# Designing a nanobody against S-adenosylmethionine decarboxylase

The target is S-adenosylmethionine decarboxylase proenzyme from a Chloroflexota bacterium, possibly a single domain of it.

Target sequence: MTRRVIPTPYREKEREALVLGRHLLCEFWECDPQVLNSRRTLLTALRRAVRLSGGTLLGIKSHAFKPYGVSAVALLGESHMSIHTWPELGYAAVDVFTCGTTMDPYRGVEVLRHTLRAGRAIVREVERGPRVGEDG

Starting nanobody (VHH): QVKLQESGGGLVQPGGSLRLSCASSVPLSNLFYVGWYRQAPGKQRELVAGIIGYFYPSYADSVKGRFTISRDDAKNTVFLQMNSLTTEDTAVYYCNAELISGDDLINYWGQGTQVTVSS

Co-folded model of the target and the binder:
């Protein structure tokens, strides 16, 4: 199987402002349909992504849809990680939200991209709760 | 299993430039993370620059705008371009890679290459 690695668009923070959270919104295309439709594989991948990103897993809830697709949400001490899949399209929507500095959300996203064998990925970072001009 | 070999270190004057190379014994596409760390005498090893997968690089604040990490998959080589060097950049520079193995990340380190910035 030939793997194709596609650069992910990503905006660096050019500001030094502190924020309450970092939220990565991910579009994973050209994923392995068998992985996308496997609740067990996706739960294992979420647990691995939480651990390797430095997060603390509090619990996971998931659902396998008919005829295809899985949704799974991991609740973390640092916020959450979620995945929703469309195996028939080779597509997964992933988001990773972290409220602190102890977790690296990009590591979590990369674990999931690797597991899904995504051939194309778009990742955007959104700042949550920016604080500018307020007392600390 | 993964061998990393740094090169390109040396003595350079303040304001000068150096380009470090890190050759990998495996395709870079197999690696979860590649990065550069440095350790000055008497100090802890600190992150300089890194690339998770193929995301845009991240940099330590002290080198942002002066250093550029890049990867060349065809050459299996990671580079660190260092510009506008100061004496504070004097350190041994280490190449680091991480590989996913089962449920673990396995870290690999090069031997290090000395960078000395001195007039």
């Amino acid at each position: 199987m030939t793997r194709r690695v596609i650069p992910t668009p990503y905006r660096e923070k050019e500001r030094e402002a502190l924020v309450l959270g970092r939220h990565l919104l991910c579009e994973f295309w050209e994923c392995d349909p068998q992985v996308l439709n496997s609740r067990r594989t996706l739960l294992t991948a979420l647990r691995r992504a939480v651990r390797l990103s430095g997060g603390t897993l509090l619990g996971i809830k998931s659902h396998a849809f008919k005829p295809y697709g899985v949704s799974a949400v991991a609740l973390l001490g640092e916020s959450h990680m979620s995945i929703h899949t469309w195996p028939e399209l080779g597509y997964a929507a992933v988001d990773v939200f972290t409220c602190g500095t102890t977790m690296d959300p990009y590591r979590g996203v990369e674990v999931l991209r690797h597991t899904l064998r995504a051939g194309r990925a778009i990742v955007r970072e959104v700042e949550r709760g920016p604080r500018v001009g307020e007392d600390g | 299993q993964v061998k990393l070999q740094e090169s390109g270190g040396g003595l350079v004057q303040p304001g000068g430039s150096l380009r470090l190379s890190c050759a990998s014994s495996v395709p870079l596409s197999n690696l979860f993370y590649v990065g550069w760390y440095r350790q000055a005498p008497g100090k802890q090893r600190e992150l300089v620059a890194g690339i998770i997968g193929y995301f845009y690089p991240s940099y330590a604040d002290s080198v942002k705008g002066r250093f550029t990490i890049s990867r060349d998959d065809a050459k299996n080589t990671v580079f660190l371009q260092m510009n506008s060097l100061t004496t504070e950049d004097t350190a041994v520079y280490y190449c680091n890679a991480e590989l996913i193995s089962g449920d673990d990340l396995i870290n690999y380190w090069g031997q290090g290459t000395q960078v000395t910035v001195s007039s």

The site is mostly helical, comprising target Arg48, Arg51, Leu52, Tyr106, Arg107, Val109, Glu110, Val111, Arg113 and His114. Val123 and Glu125 lie on a strand, and Asp104 in a loop. Numbering runs sequentially along each chain, without an antibody scheme.

All structures here are computed, so every effect on binding is a prediction, not a measurement. Each trial changes the incumbent, the best binder so far, and is compared with it.

## Trial 1

Problem: Binder Tyr33 (CDR1) grazes target Arg107, and binder Tyr56 (CDR2) has no steady contact. Does Y33L/Y56W enhance predicted binding?

Solution: No, it is greatly diminished. The variant cannot be placed reliably, so contacts offer no explanation.

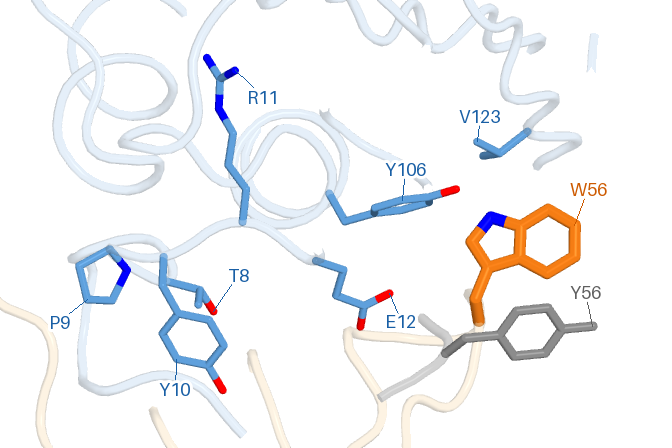
Y56W near target Tyr10, Tyr106 and Val123, with the old side chain gray, the new orange and target residues blue. Throughout, dashed lines are the polar contacts of just the one model drawn; a bond that most other predictions lack is treated as absent in the text.

## Trial 2

Problem: Binder Ile100 (CDR3) rests against target His114, while binder Tyr56 lacks a steady partner. Claim: Y56K/I100L is a better predicted binder than the incumbent. Agree or disagree?

Solution: Agree, far better, and it becomes the incumbent. The binder shifts, but its Leu100 still meets target His114 and its Lys56 has no steady contact. The contacts do not explain the gain, and neither change can be credited alone.

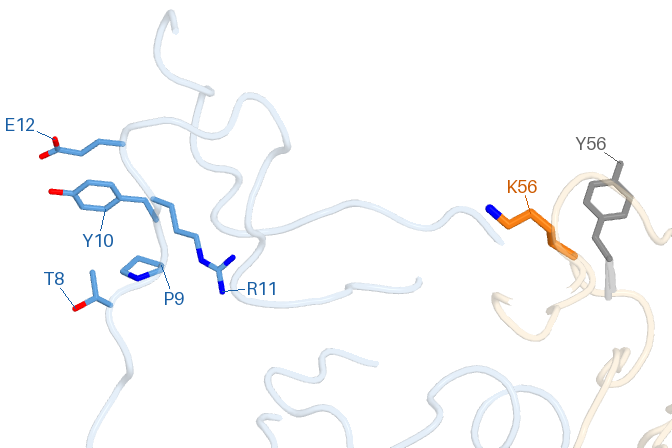
Y56K beside target Thr8 through Glu12.

## Trial 3

Problem: In CDR3, binder Asp103 forms a salt bridge with target Arg48 and a backbone hydrogen bond to target Arg51. Binder Leu105 lies against target Leu52. Would D103Y/L105I be a step backward?

Solution: Yes, predicted binding worsens sharply. The pose moves, with binder Tyr103 leaning on both arginines and keeping the backbone bond, and binder Ile105 still meeting target Leu52. The lost salt bridge is a plausible cause, though untested alone.

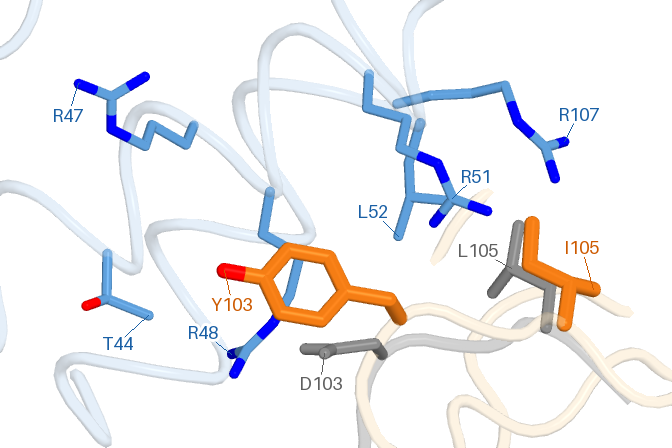
D103Y/L105I with target Arg48, Arg51 and Leu52.

## Trial 4

Problem: Binder Ser58 (CDR2) has no steady target contact. Is predicted binding better after S58Y, or not?

Solution: Not. It's worse, although the new ring reaches target Pro9 and Tyr10. Extra contact need not help, and this position may suit a slimmer side chain.

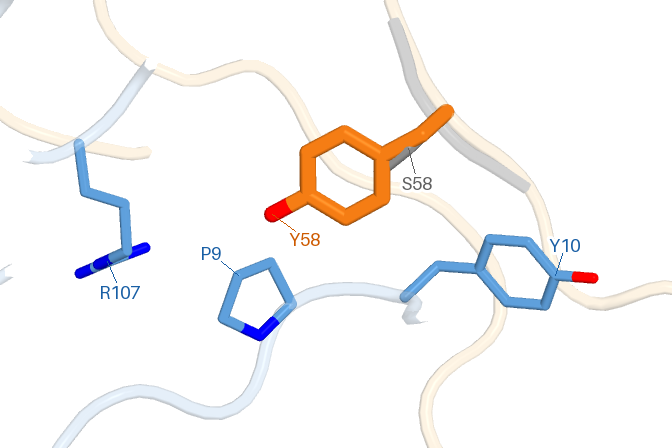
S58Y near target Pro9, Tyr10 and Arg107, with the old binder laid onto the new pose.

## Trial 5

Problem: In CDR1, binder Ser29 brushes target Arg113 and binder Tyr33 brushes target Arg107. Is S29T/Y33F expected to enhance binding?

Solution: No, to diminish it. The binder moves: its Thr29 has no steady contact, its Phe33 still grazes target Arg107, and its Tyr54 now meets target Arg113. None of this clearly explains the loss.

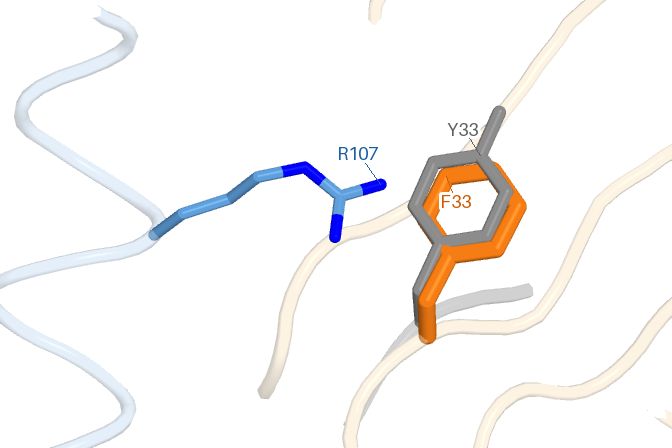
Y33F beside target Arg107.

## Trial 6

Problem: Binder Tyr54 (CDR2) has no lasting contact with the target. Claim: Y54S binds better in the model. Agree or disagree?

Solution: Disagree; it binds worse. Serine makes no steady contact either, so the ring may act indirectly, perhaps by shaping CDR2.

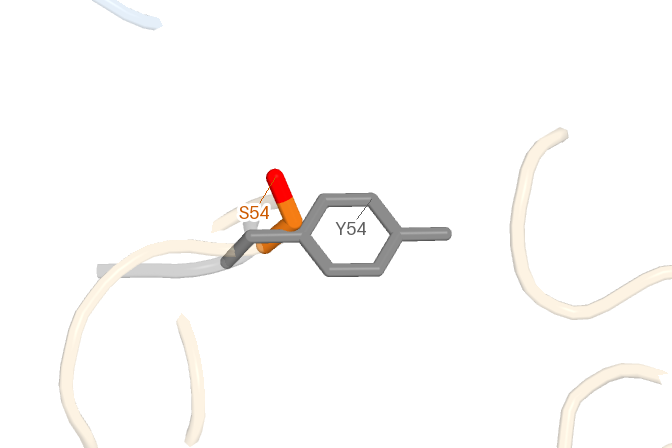
Y54S, with no target residue near enough to draw.

## Trial 7

Problem: Binder Phe32 (CDR1) sits against target Arg107, Glu110 and Val111, and binder Ile52 (CDR2) against target Tyr106, Arg107 and Glu110. Binder Glu98 (CDR3) forms a salt bridge with that arginine. Would F32R/I52L/E98F be a step backward?

Solution: Yes, a large predicted one, with no dependable pose. Three neighbors of target Arg107 change together. Removing an acid while adding a positive charge there probably hurts.

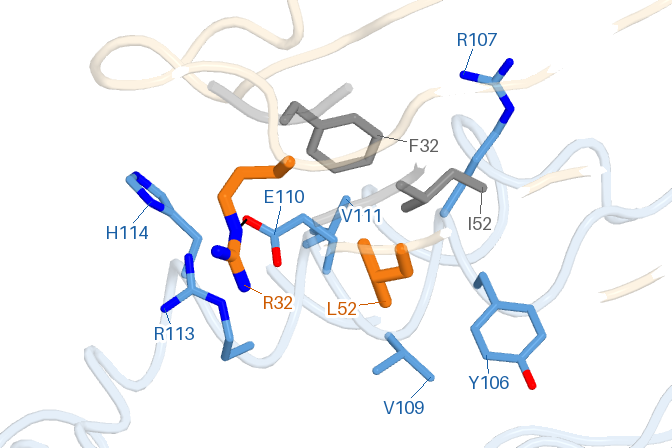
I52L and F32R with target Tyr106, Arg107, Glu110 and Val111.

## Trial 8

Problem: Binder Glu98 and Asp103 pair with target Arg107 and Arg48, respectively, while binder Asp104 (CDR3) now only skims target Arg51. Is computed binding better after E98K/D103G/D104Y, or not?

Solution: Not. It's far worse, and the placement is uncertain. Losing three acids and adding a lysine likely spoils the match with this arginine-rich surface, though each change's share is unknown.

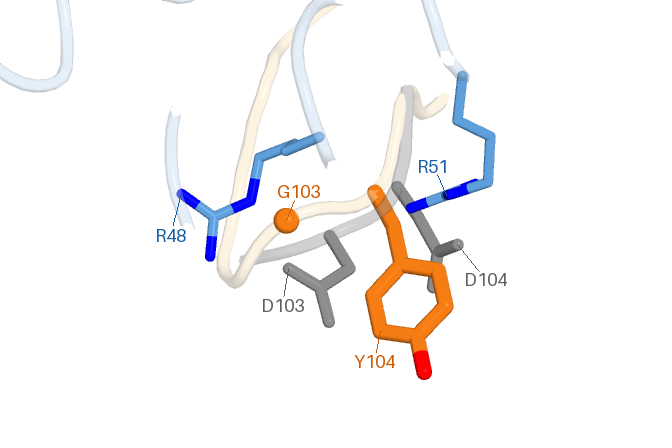
D103G and D104Y near target Arg48 and Arg51, with the variant laid onto the earlier pose.

## Trial 9

Problem: Binder Phe32 covers target Arg107, Glu110 and Val111, and binder Gly53 (CDR2) lightly touches that glutamate. Does F32L/G53S enhance predicted binding?

Solution: No, it falls steeply, and no clear binding arrangement emerges. Leucine may not replace the flat ring, or serine may crowd the space glycine leaves.

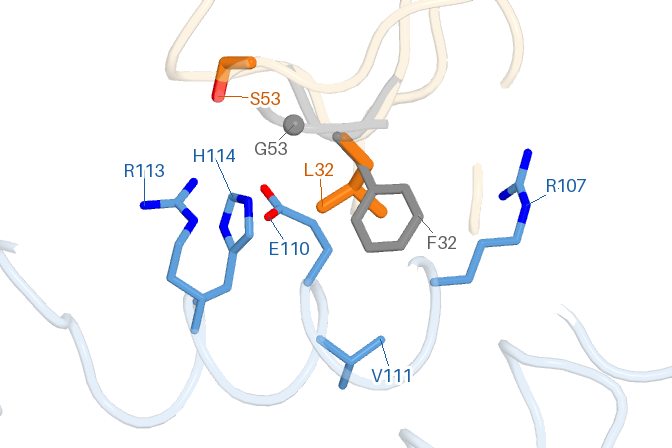
F32L/G53S near target Arg107, Glu110 and Val111, with the variant laid onto the earlier pose.

## Trial 10

Problem: Binder Phe32, lying on the same three target residues, now changes alone. Claim: F32N improves modelled binding. Agree or disagree?

Solution: Disagree; it is far worse, with no trustworthy pose. A small polar amide probably cannot cover target Val111 and the hydrocarbon stems of Arg107 and Glu110 as the ring does.

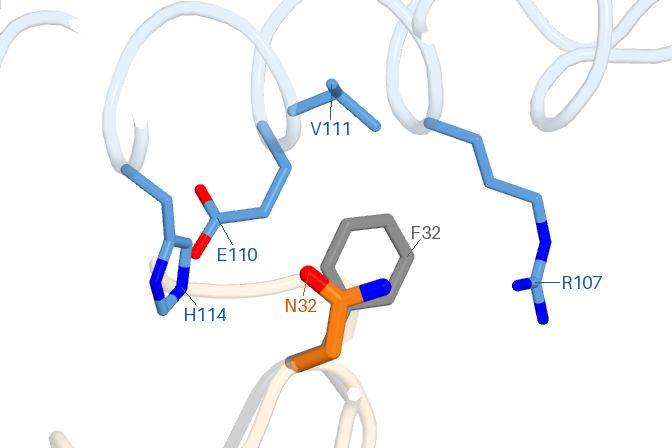
F32N near target Arg107, Glu110, Val111 and His114, with the variant laid onto the earlier pose.

## Trial 11

Problem: Binder Phe55 (CDR2) nestles among target Tyr106, Val109, Glu110 and Val123. Binder Ser58 has no steady partner, and binder Asp104 skims target Arg51. Would F55Y/S58Q/D104T be a step backward?

Solution: No, a predicted step forward, and the new incumbent. Binder Tyr55 keeps the ring's contacts and adds a hydrogen bond to target Glu110. Binder Gln58 grazes target Asp104, while binder Thr104 has no steady contact. The added hydroxyl may help, but its effect is not isolated.

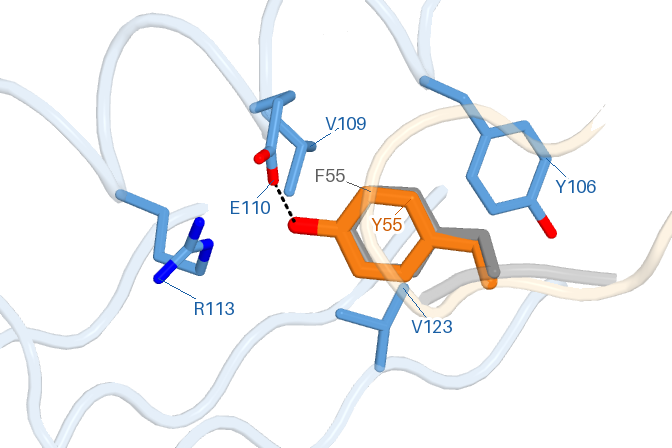
F55Y with target Tyr106, Val109, Glu110 and Val123.

## Trial 12

Problem: Binder Tyr55 occupies that largely hydrophobic patch, and binder Asp103 engages target Arg48 and Arg51. Is predicted binding better after Y55K/D103Y, or not?

Solution: Not. It's much worse, and the binder has no reliable position. Losing the ring's packing, the salt bridge or both could be responsible.

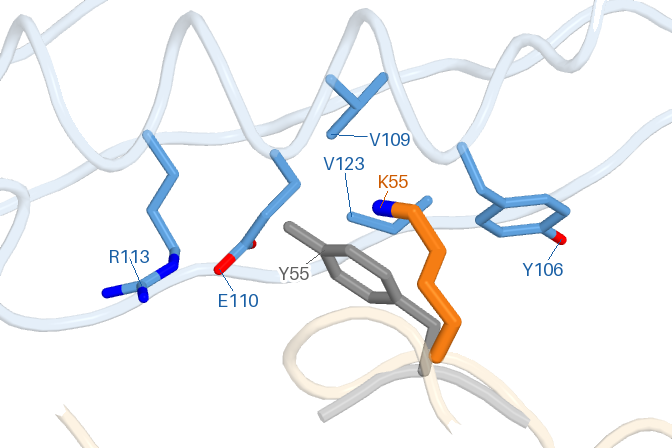
Y55K near target Tyr106, Val109, Glu110 and Val123, with the variant laid onto the earlier pose.

## Trial 13

Problem: Binder Tyr33 makes only glancing contact with target Arg107. Does Y33S enhance predicted binding?

Solution: Yes, and this variant becomes the incumbent. Serine has no steady target contact, so the benefit seems indirect. Less bulk may let neighboring residues settle.

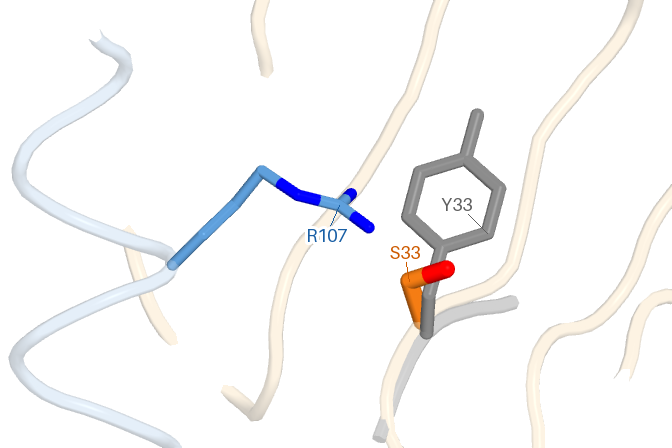
Y33S beside target Arg107.

## Trial 14

Problem: In the incumbent, binder Lys56 now lies along target Tyr106 and forms a salt bridge with target Glu125. Binder Leu100 and Leu105 meet target His114 and Leu52, respectively. Claim: K56D/L100W/L105R is the better predicted binder. Agree or disagree?

Solution: Disagree; it is far worse and cannot be positioned with confidence. Aspartate could repel target Glu125, tryptophan could crowd target His114, and arginine brings charge to a greasy contact.

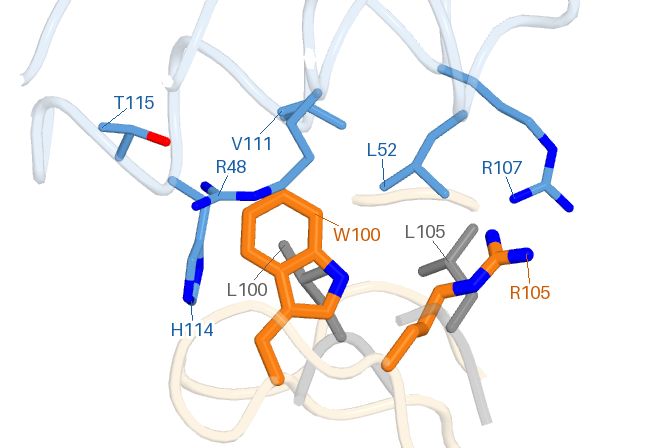
L105R and L100W with target Arg48, Leu52 and His114.

## Trial 15

Problem: Binder Gly102 (CDR3) brushes target Arg48. Binder Asp103 lies against that arginine, pairs with its charge, and makes a backbone bond to target Arg51. Would G102M/D103Q be a step backward?

Solution: Yes, predicted binding worsens. Binder Gln103 keeps the backbone bond, while target Arg48 gains a backbone hydrogen bond from binder Met102 and contact with binder Leu100. These may not make up for the lost salt bridge.

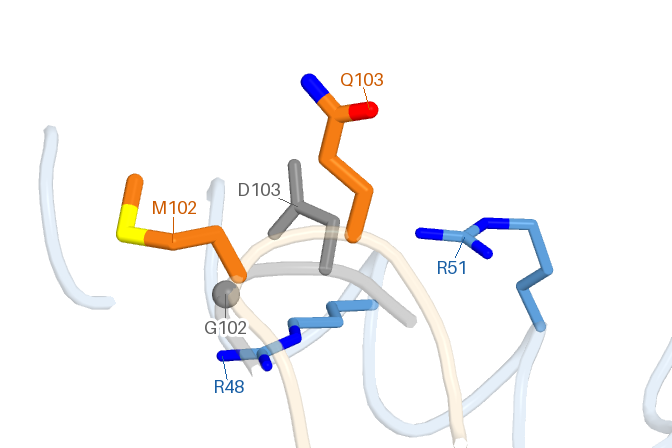
D103Q/G102M with target Arg48 and Arg51.

## Trial 16

Problem: Binder Tyr55 fills its patch and bonds to target Glu110, and binder Lys56 pairs with target Glu125. Binder Gln58 now hydrogen-bonds to target Asp104. Is modelled binding better after Y55H/K56F/Q58L, or not?

Solution: Not. It's far worse. Binder His55 and Leu58 have no steady contacts, and binder Phe56 rests on target Tyr106 and Val123. That packing apparently cannot offset the lost patch contacts and polar links to three target acids.

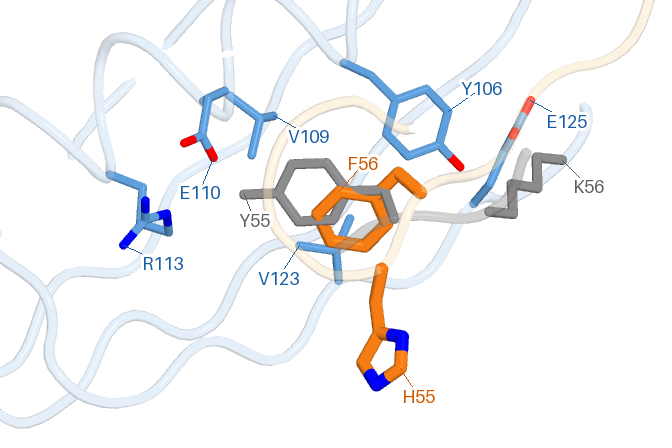
Y55H and K56F with target Tyr106, Glu110, Val123 and Glu125.

## Trial 17

Problem: Binder Ile52 and Tyr55 both press against target Tyr106 and Glu110, and binder Gly102 grazes target Arg48. Does I52L/Y55D/G102K enhance predicted binding?

Solution: No, it is greatly diminished, with no convincing pose. Like charges may be to blame, since the aspartate would approach target Glu110 and the lysine target Arg48. The lost ring could matter too.

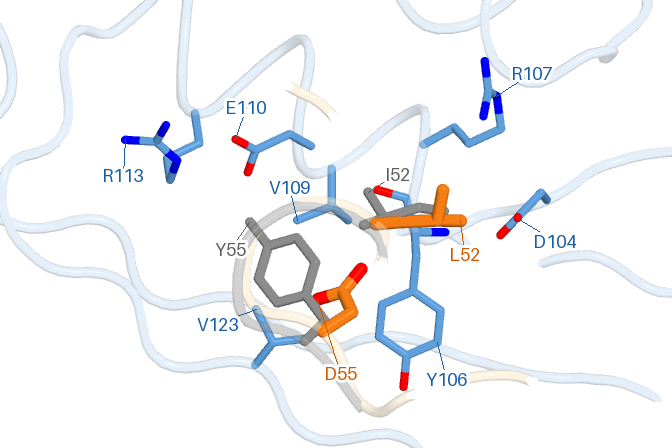
I52L and Y55D near target Tyr106, Val109 and Glu110, with the variant laid onto the earlier pose.

## Trial 18

Problem: Binder Gly53 just reaches target Glu110, and binder Leu100 sits on target His114. Claim: G53N/L100Y is expected to bind better. Agree or disagree?

Solution: Disagree; the prediction is worse. Binder Asn53 touches and hydrogen-bonds to target Glu110, and binder Tyr100 spans target Arg48 and His114. However, binder Asp103 loses its salt bridge to target Arg48 and its backbone bond to target Arg51, which probably outweighs the additions.

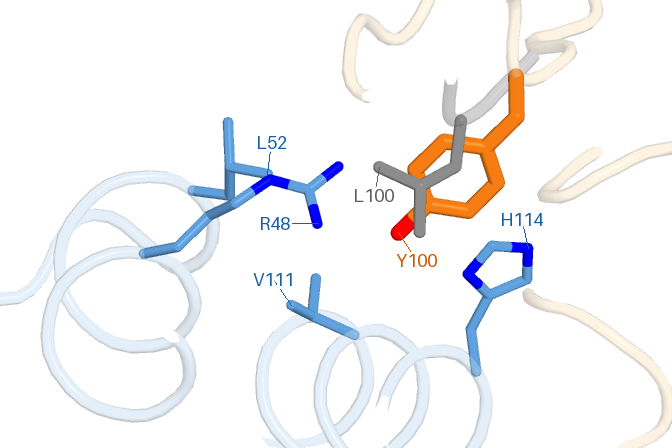
L100Y with target Arg48, Leu52, Val111 and His114.

## What this target wants

The best design comes from trial 13 and carries Y33S/F55Y/Y56K/S58Q/I100L/D104T. It is predicted to bind far better than the start, with a confidently modelled interface.

Final sequence: QVKLQESGGGLVQPGGSLRLSCASSVPLSNLFSVGWYRQAPGKQRELVAGIIGYYKPQYADSVKGRFTISRDDAKNTVFLQMNSLTTEDTAVYYCNAELLSGDTLINYWGQGTQVTVSS

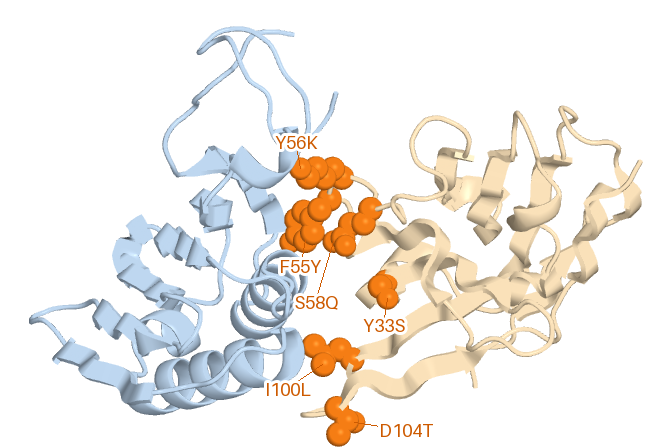
The final complex, target pale blue and binder pale orange, with side chains that differ from the start as orange spheres.

The predictions favor a hydrophobic center on the target's helices. Binder Phe32, whose importance is tested directly, covers target Arg107, Glu110 and Val111, with binder Ile52 alongside. Binder Tyr55 supplies a ring for target Tyr106, Val109 and Val123, plus a hydrogen bond to Glu110. Leucines at binder positions 100 and 105 meet target His114 and Leu52.

Around that center, they favor complementary polar groups: binder Glu98 for target Arg107, binder Asp103 for target Arg48, binder Lys56 for target Glu125, and binder Gln58 for target Asp104. This evidence comes from combined changes, so individual contributions remain uncertain.

Single changes favor serine over tyrosine at binder positions 33 and 58, but tyrosine over serine at 54. Overall, the predictions argue against removing the binder's rings at 32 and 55, bringing like charges together, or trading a salt bridge for extra bulk.